User: I want to understand how a nanobody can be improved against a putative RNA methylase from Enterobacterales. The chain I have may be just one domain of it.
Target sequence: MVAEDYANRLRKNLKKFEKWARQEGIECYRLYDADLPEYNVAVDRYADWVVVQEYAPPKTIDAHKARQRLFDIIAATIFGTGDCAKQTGAENP
Starting nanobody: DVQLVESGGGLVNPGGSLRLSCAASGRSISNDLMGWFRQAPGKEREFVVAIFSGGTRTDAVSLEGRFTISRDNAKNTVYLQINSLRPEDTAVYYCASARVYSGGGYVVGPGADYWGQGTLVTVSS

The predicted pose of the binder on its target:
């Protein structure tokens, strides 16, 4: 996966917060908040939804590279949280 | 409801090339994030490559650009071009779709929404 460092951090955070959220009955929490310098996003979980928001990049950053990184993050977020079938035991949507 | 059907798998020689297809039915996938995954015997399913509705692509770094995704929205189909095939590429290849909503940010579900049944690629040793 492009953005492998991000995906690894996201999975670590998911394991940490999902256990806590389940124990406390919490469905809404911040999963990732610019934890790594090069992946400058906030990722929030709202029950069965995940919201990715990009912090404003410096004006001098190449816009094409910033957009590419954002899409790499979005794909890694979807597929990095994509053990949904294993977590729920469901095979189909 | 989306159904995804992969095709194009088969037996190929090392160094060869193969093009897989993923035909979608039930609704248009033109606005979906489309991806390819693979699962070798005894291994976990791994990400290969994905393409967003606007054409931006993301791929697995370890595959070194040998795998190229493309889409043909008129045919409601995505493709995976595999070049320089190696025996370690032997796996069942799966197509997946996920809806991505945009507004003030990006709203997604965890994981893909739909998966195909897979198509087997075997690279002879």
């Amino acid at each position: 996966m492009v953005a492998e460092d991000y995906a690894n951090r996201l999975r670590k955070n998911l394991k940490k917060f999902e256990k806590w959220a389940r124990q406390e009955g919490i469905e809404c929490y911040r999963l990732y908040d610019a934890d790594l310098p090069e992946y400058n996003v906030a990722v929030d979980r709202y029950a069965d939804w995940v919201v990715v928001q990009e912090y404003a990049p410096p004006k001098t950053i190449d816009a094409h590279k910033a957009r590419q990184r954002l899409f790499d993050i979005i794909a890694a977020t979807i597929f990095g949280t994509g053990d949904c079938a294993k977590q729920t035991g469901a095979e189909n949507p | 409801d989306v159904q995804l059907v992969e095709s194009g798998g088969g037996l190929v020689n090392p160094g060869g090339s193969l093009r897989l297809s993923c035909a979608a039915s039930g609704r248009s996938i033109s606005n979906d994030l489309m991806g390819w995954f693979r699962q070798a015997p005894g291994k976990e399913r791994e990400f290969v490559v994905a393409i967003f509705s606007g054409g931006t692509r993301t791929d697995a770094v370890s595959l070194e650009g040998r795998f190229t995704i493309s889409r043909d929205n008129a045919k409601n189909t995505v493709y995976l071009q595999i070049n320089s095939l190696r025996p370690e590429d032997t796996a069942v290849y799966y197509c997946a779709s996920a809806r991505v909503y945009s507004g003030g940010g990006y709203v997604v579900g965890p994981g893909a929404d739909y998966w195909g049944q897979g198509t087997l690629v075997t690279v002879s040793s």
How does the starting design sit?

Reply: First, a caution: every structure and every verdict on binding here comes from computation, not from measurement. Residues are numbered sequentially along each chain, not by an antibody scheme.

In the predicted complex, the binder's CDR3 runs beside a target strand. Backbone hydrogen bonds link binder Tyr106 to target Val52 and binder Val108 to target Val50, while the Tyr106 ring rests on target Leu70, Phe71 and Ile74. Binder Leu33 (CDR1) and Phe52 (CDR2) cover the greasy face of a target helix around Ala75, with Leu33 also reaching Phe79. At the CDR2 edge, binder Thr58 hydrogen-bonds to target Asp72, and binder Asp59 shares a backbone hydrogen bond with target Val2. This design is the first reference.

User: The first step makes two replacements, p.Phe52Leu in CDR2 and p.Tyr106Asp in CDR3. Describe the binding consequence of the double variant.

Reply: Decline, and a large one by prediction. The reference stays. Phe52 had been sitting against target Phe71, Ile74 and Ala75, and Tyr106 against Leu70, Phe71 and Ile74. With both changed, the model finds no placement it can trust, so there are no new contacts to compare. A likely contributor is Asp106, which brings a negative charge to a greasy patch, though the pair doesn't separate the two effects.

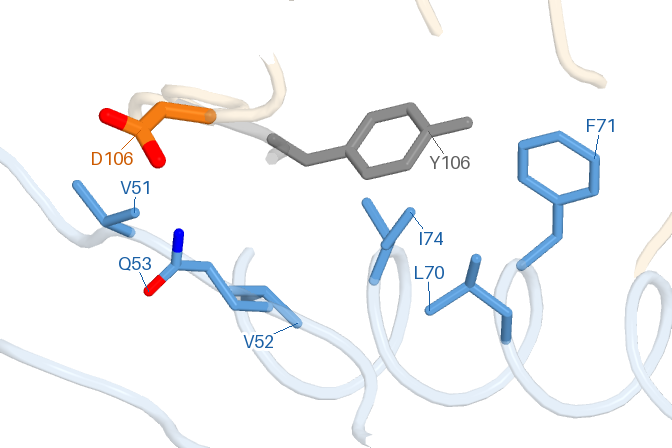
Close-up of p.Tyr106Asp laid onto the earlier design's pose, with the old side chain gray, the new one orange, and target residues Val51, Val52, Gln53, Leu70, Phe71 and Ile74 blue. In every panel, a dashed line is a polar contact in that particular model; the text follows the consensus of the predictions, so the two can differ.

User: The next step, on the same reference, combines p.Phe52Tyr with p.Tyr101Val in CDR3. What is the expected binding outcome?

Reply: Probably much diminished binding, so the reference is unchanged. Tyr101 had been resting on target Trp49. Again the model can't settle on a trustworthy pose. Val101 gives up an aromatic ring that suited Trp49, which may matter, but Phe52 changes at the same time and neither can be blamed alone.

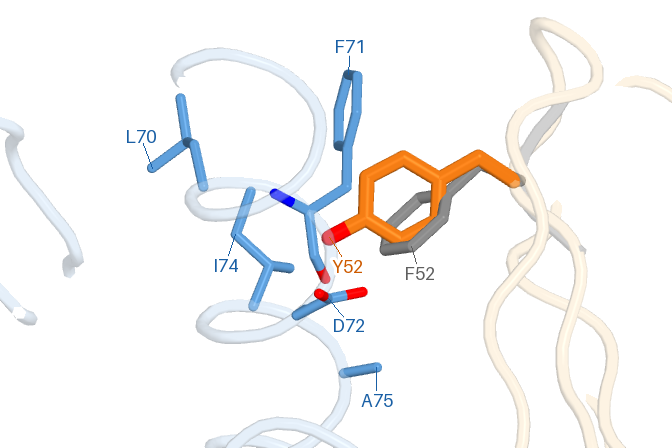
Close-up of p.Phe52Tyr laid onto the earlier design's pose, with target residues Leu70, Phe71, Asp72, Ile74 and Ala75.

User: Now p.Tyr101Leu together with p.Gly109Pro, both in CDR3. Quick sanity check: gain, loss, or wash?

Reply: Loss, predicted to be large, and the reference holds. Gly109 had only grazed target Asp48, Trp49 and Ile78, so little direct contact was at stake there. The pair nevertheless leaves the model without a dependable pose. Proline is far more rigid than glycine and may not suit this stretch of the loop, but the loss of the Tyr101 ring is an equally open explanation.

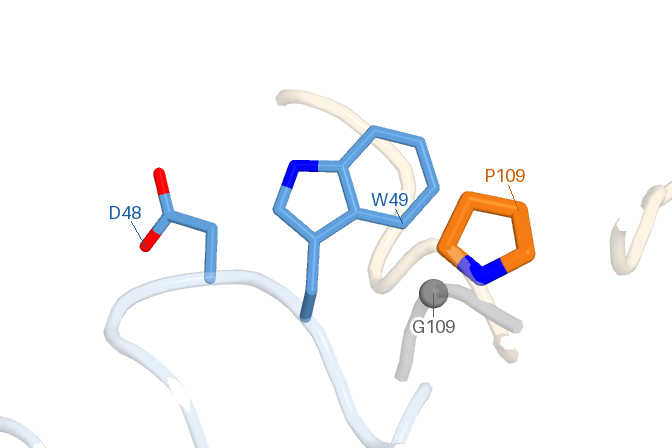
Close-up of p.Gly109Pro beside target residues Asp48 and Trp49.

User: This step joins p.Asp59Asn in CDR2 with p.Gly104Asp in CDR3. Describe the binding consequence.

Reply: Improvement, as predicted. Both replacements are carried forward into a new reference. The contacts don't explain why: binder residue 59 keeps its backbone hydrogen bond with target Val2, and residue 104 still only brushes target Gln53. Nor can the gain be assigned to one of the two.

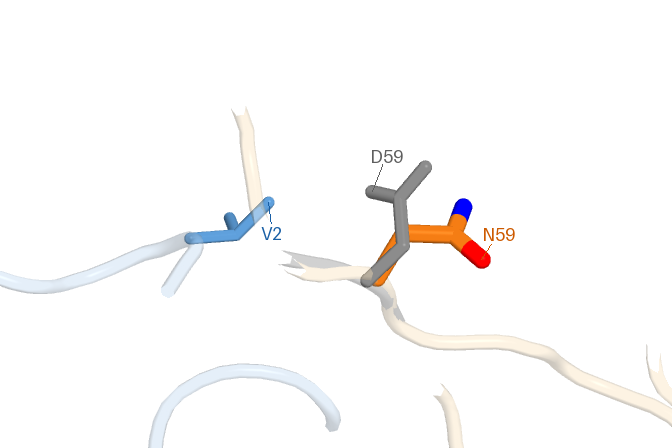
Close-up of p.Asp59Asn near target residue Val2.

User: On that new reference, the step is p.Leu33Phe in CDR1 plus p.Pro110Leu in CDR3. What is the expected binding outcome?

Reply: Probably improved binding, and both replacements join the reference. Leu33 had touched target Ala75 and Phe79; Phe33 covers those and adds Ile74 and Ile78. Pro110 had made only light contact, while Leu110 rests on target Leu14, Arg45, Val50 and Thr81. There is a price: binder Phe52 lets go of Ile74 and Ala75, keeping Phe71, and the Asn59 backbone bond to Val2 disappears. Greater greasy coverage plausibly outweighs those losses, with the credit shared by the pair.

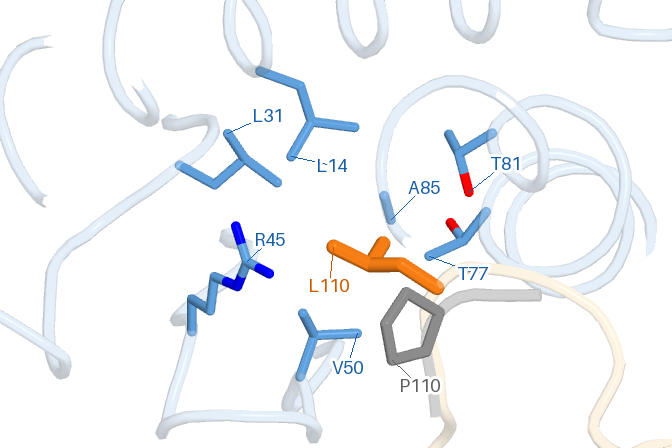
Close-up of p.Pro110Leu with target residues Leu14, Leu31, Arg45, Val50, Thr77, Thr81 and Ala85.

User: Next come p.Phe52Glu and p.Asp113Arg, the latter late in CDR3. Gain, loss, or wash?

Reply: Loss, and a large one in the prediction; the reference stands. Asp113 had formed a salt bridge with target Lys86. Arg113 instead hydrogen-bonds to the backbone of target Ile78 and lies against Ile78 and Cys84. Glu52 still touches Phe71, but the whole pose shifts, and Leu110 loses Leu14 and Thr81. Swapping an acid for a base beside Lys86 turns attraction into likely repulsion, which may be part of the story.

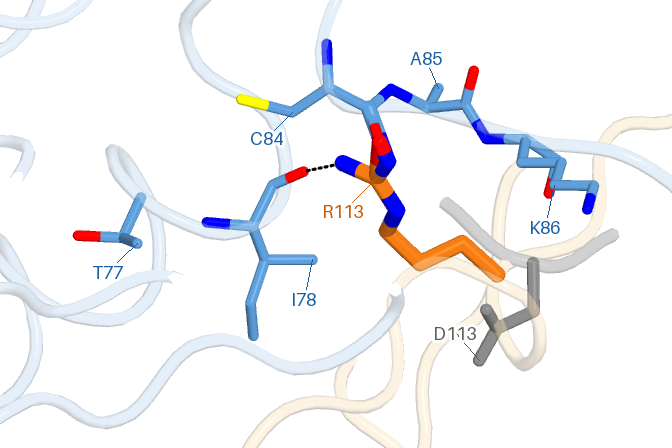
Close-up of p.Asp113Arg with target residues Thr77, Ile78, Cys84, Ala85 and Lys86.

User: The following step makes p.Gly35Ala in CDR1 and p.Gly109Asp in CDR3. Describe the consequence.

Reply: Decline, again predicted to be large, so nothing is carried forward. Both new side chains do find partners: Ala35 meets target Phe79, which Gly35 had only grazed, and Asp109 leans on Trp49. Yet the pose shifts, and binder Phe33 loses Ile74, Ala50 loses Phe79 and Leu110 loses Leu14. Asp109 also puts a negative charge near target Asp48, a plausible source of repulsion, although Ala35 could equally be disturbing the fit.

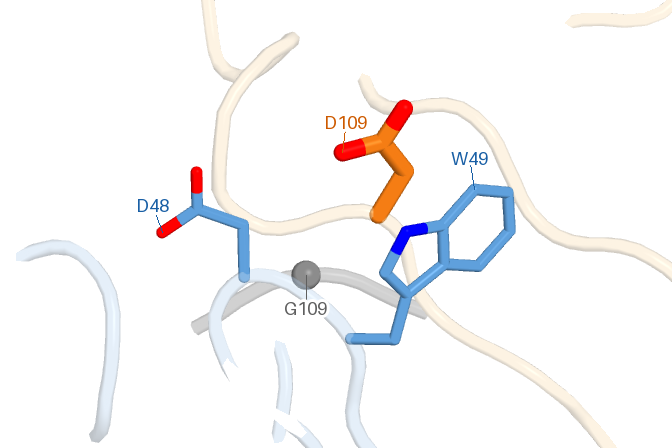
Close-up of p.Gly109Asp near target residues Asp48 and Trp49.

User: Two CDR2 replacements now, p.Thr56Ile and p.Thr58Lys. What is the expected binding outcome?

Reply: Probably diminished binding, and the reference remains. On paper the new contacts look attractive: Ile56 adds target Arg67 to Phe71, and Lys58 trades a hydrogen bond with Asp72 for a salt bridge to it. But the surroundings pay. The backbone of binder Arg57 loses its hydrogen bond to target Gln68, while Phe47 and Ala50 both lose Phe79. The new charge pair apparently doesn't make up for that.

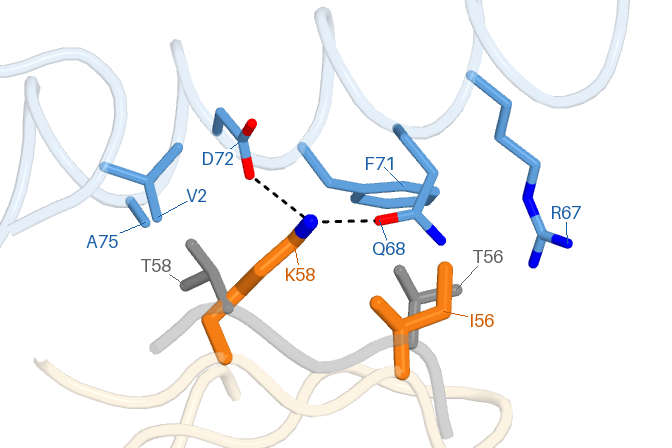
Close-up of p.Thr56Ile and p.Thr58Lys with target residues Val2, Arg67, Gln68, Phe71, Asp72 and Ala75.

User: Two neighbors in CDR3 change in this step, p.Tyr106Gln and p.Val107Ile. Gain, loss, or wash?

Reply: Loss, large by prediction, with the reference kept. Gln106 preserves the backbone hydrogen bond with target Val52 but reaches only Ile74, where Tyr106 also covered Leu70 and Phe71. Ile107 stays on Trp49 just as Val107 did. The likelier cause is therefore the missing aromatic ring at 106, since polar glutamine suits a greasy patch poorly. The pair doesn't prove it.

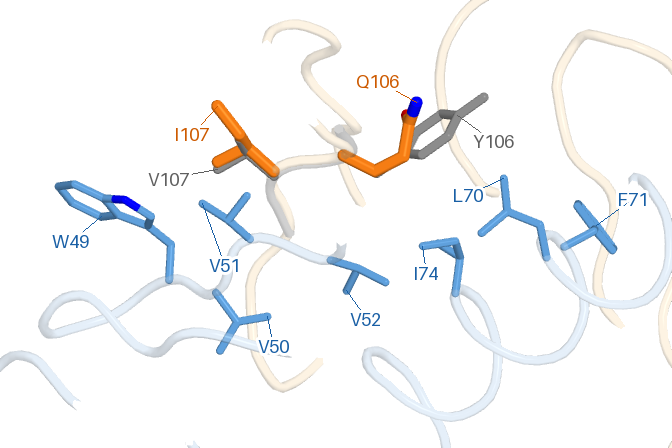
Close-up of p.Tyr106Gln and p.Val107Ile with target residues Trp49, Val50, Val51, Val52, Leu70, Phe71 and Ile74.

User: Positions 52 and 101 return, this time as p.Phe52Thr with p.Tyr101His. Describe the consequence.

Reply: None: predicted binding is about the same, and the reference is left as it was. Thr52 keeps touching target Phe71. His101 loses the lasting contact that Tyr101 had with Trp49, yet the prediction hardly moves. That suggests neither large ring is indispensable in this reference, unless the two replacements happen to offset each other.

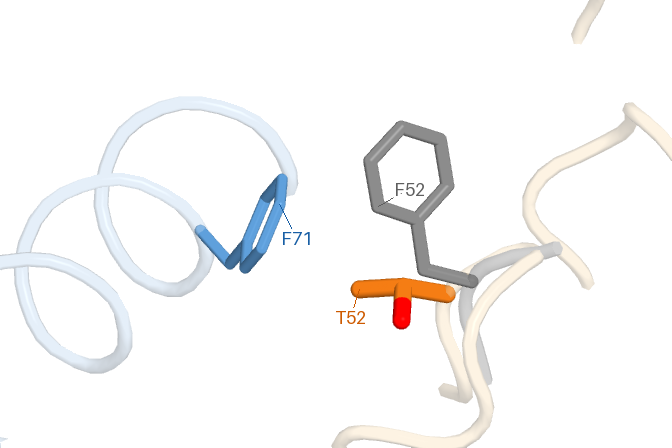
Close-up of p.Phe52Thr against target residue Phe71.

User: Now p.Gly35Val in CDR1 with p.Tyr101Ser in CDR3. What is the expected binding outcome?

Reply: Probably much diminished binding, so the reference doesn't change. Neither Val35 nor Ser101 holds a stable contact with the target, and the pose shifts. Binder Phe33 loses Ile74, Ala50 loses Phe79 and Leu110 loses Leu14, the same losses seen with Ala35. Because losing the Trp49 contact cost little in the previous step, the extra bulk at 35 is the stronger suspect, though still unproven.

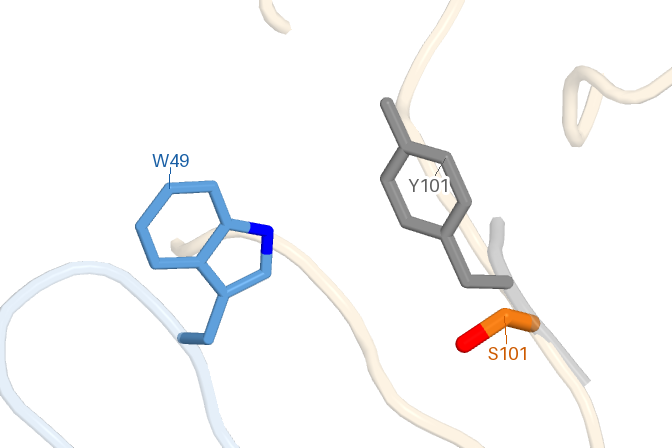
Close-up of p.Tyr101Ser near target residue Trp49.

User: Back in CDR3, the step is p.Gly105Ser and p.Val108Ala. Gain, loss, or wash?

Reply: Loss, and the predicted drop is large; the reference stays put. Ser105 rests on target Gln53, which Gly105 only grazed. Ala108 keeps both the backbone hydrogen bond to Val50 and contact with Ile78. The Asn59 bond to Val2 even returns, while Leu110 loses Thr81. The listed contacts don't account for so big a fall. Alanine's smaller greasy surface against Ile78 may contribute.

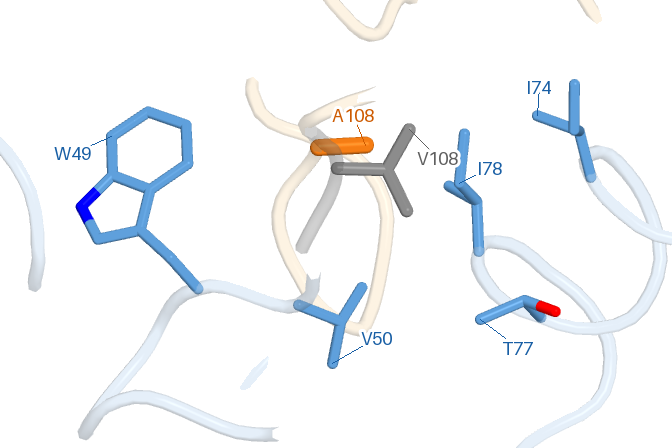
Close-up of p.Val108Ala with target residues Trp49, Val50, Ile74, Thr77 and Ile78.

User: This step pairs p.Gly109Leu with p.Ala112Ile, also in CDR3. Describe the consequence.

Reply: Decline, predicted to be large, and neither replacement is kept. Leu109 gains plenty: a backbone hydrogen bond with target Val50 and contact with Val50, Ile74, Thr77 and Ile78. But the pose shifts. Ile112 gives up the contact Ala112 had with Phe79, and binder Phe33, Phe47 and Ala98 lose Ile74, Met1 and Ile78 respectively. The added bulk seems to win local contacts at the expense of the wider fit.

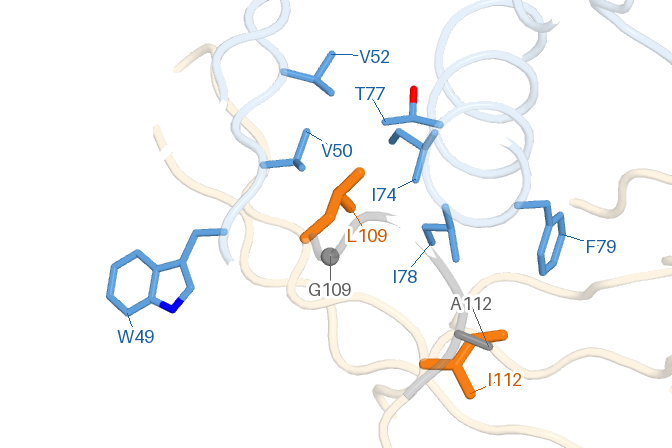
Close-up of p.Gly109Leu and p.Ala112Ile with target residues Trp49, Val50, Val52, Ile74, Thr77, Ile78 and Phe79.

User: Two aromatic replacements come next, p.Thr56Phe in CDR2 and p.Gly109Tyr in CDR3. What is the expected binding outcome?

Reply: Probably much diminished binding, leaving the reference in place. Phe56 spreads over target His64, Arg67, Gln68 and Phe71, and Tyr109 bonds through its backbone to Val50 while touching Val50 and Ile78. Meanwhile binder Ala50 loses Phe79, Tyr106 loses Phe71 and Leu110 loses Leu14. The large rings may be displacing contacts that were already useful, but which ring does more harm is unclear.

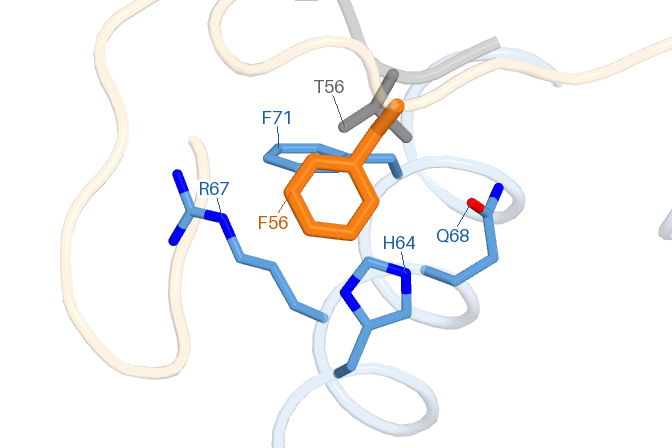
Close-up of p.Thr56Phe with target residues His64, Arg67, Gln68 and Phe71.

User: A triple step in CDR3: p.Val107Thr, p.Gly109His and p.Ala112Pro. Gain, loss, or wash?

Reply: Gain, by prediction, and all three replacements enter the reference. Thr107 keeps target Trp49 and adds Val51. His109 settles on Asp48 and Trp49, which Gly109 only grazed, and Pro112 keeps Ala112's contact with Phe79. The Asn59 backbone bond to Val2 comes back, while Leu110 gives up Arg45. Histidine offers a polar ring without aspartate's negative charge, a plausible match for Asp48 and Trp49. The credit still belongs to the trio.

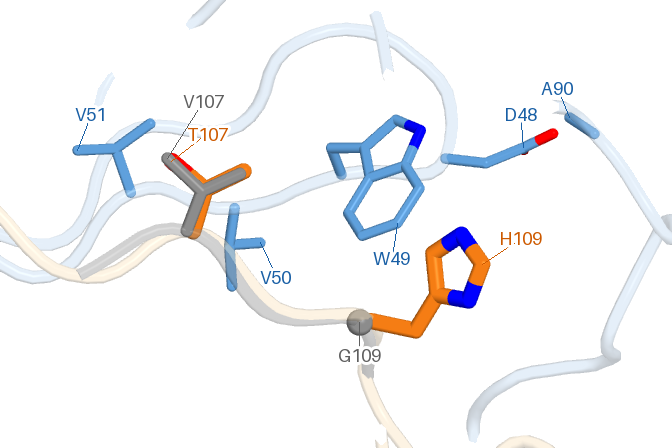
Close-up of p.Val107Thr and p.Gly109His with target residues Asp48, Trp49, Val50, Val51 and Ala90.

User: On this updated reference, another triple: p.Gly35Met, p.Tyr106Trp and p.Tyr114Met. Describe the consequence.

Reply: Decline, in the prediction, so the reference is retained. Trp106 reproduces every contact of Tyr106, and residue 114 has no lasting target contact before or after. Met35 gains Ile78 and Phe79, but binder Phe33 and Ala50 both lose Phe79, and Phe47 swaps Met1 for Val2. Crowding from Met35 is a reasonable suspicion, not an isolated cause.

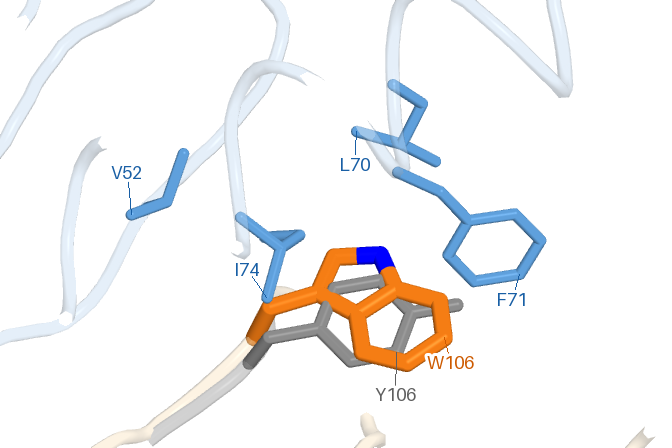
Close-up of p.Tyr106Trp with target residues Val52, Leu70, Phe71 and Ile74.

User: Then p.Gly35Leu with p.Arg57Lys in CDR2. What is the expected binding outcome?

Reply: Probably diminished binding, and the reference stays. Lys57 keeps the backbone hydrogen bond to target Gln68, as expected when only the side chain changes. Leu35 merely grazes Ile78. Leu110 gains a backbone bond to Asp48, but Phe33 and Ala50 again lose Phe79, and Val61 loses Val2. Bulk at 35 is once more the likelier culprit.

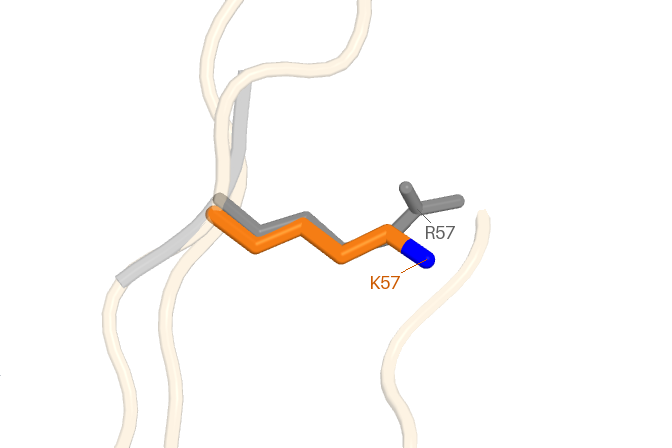
Close-up of p.Arg57Lys, with no target residue near enough to be drawn.

User: Which design comes out best overall?

Reply: The reference set by the p.Val107Thr, p.Gly109His and p.Ala112Pro step, which also carries p.Leu33Phe, p.Asp59Asn, p.Gly104Asp and p.Pro110Leu. It is predicted to bind far better than the start, with a confidently modelled interface. One blemish remains: binder Glu44 lies close to target Asp83, a like charge.
Final nanobody: DVQLVESGGGLVNPGGSLRLSCAASGRSISNDFMGWFRQAPGKEREFVVAIFSGGTRTNAVSLEGRFTISRDNAKNTVYLQINSLRPEDTAVYYCASARVYSGDGYTVHLGPDYWGQGTLVTVSS

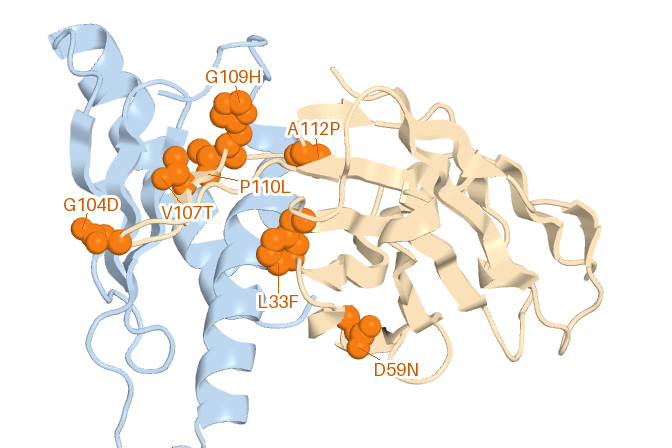
The whole final complex, target pale blue and binder pale orange, with side chains that differ from the start shown as orange spheres.

User: So what does this target want from a binder?

Reply: The predictions favor a greasy, well-fitted center. Phe33 suits the helix face of Ile74, Ala75, Ile78 and Phe79, and Leu110 suits the pocket near Leu14, Val50 and Thr81, though those two arrived together. Position 106 favors a large aromatic: Asp and Gln came with large losses, while Trp kept the contacts but sat in a weaker trio. Val108 is best left alone, since the only change there, to Ala, came in a much weaker pair.

Gly35 looks worth protecting. Ala, Val, Leu and Met all appeared in weaker combinations, and each time Ala50 lost Phe79. At 109, His is the favored choice, tested alongside Thr107 and Pro112; Pro, Asp, Leu and Tyr all came with large losses. Thr56 and Thr58 are better kept small and polar, and Asp113 keeps a useful opposite charge near Lys86.

Positions 52 and 101 give no firm rule. Thr52 with His101 changed little, yet other replacements there accompanied steep declines. The broader lesson is to avoid stray charge on the greasy patch, negative charge beside Asp48, and bulk that gains a local contact while loosening its neighbors.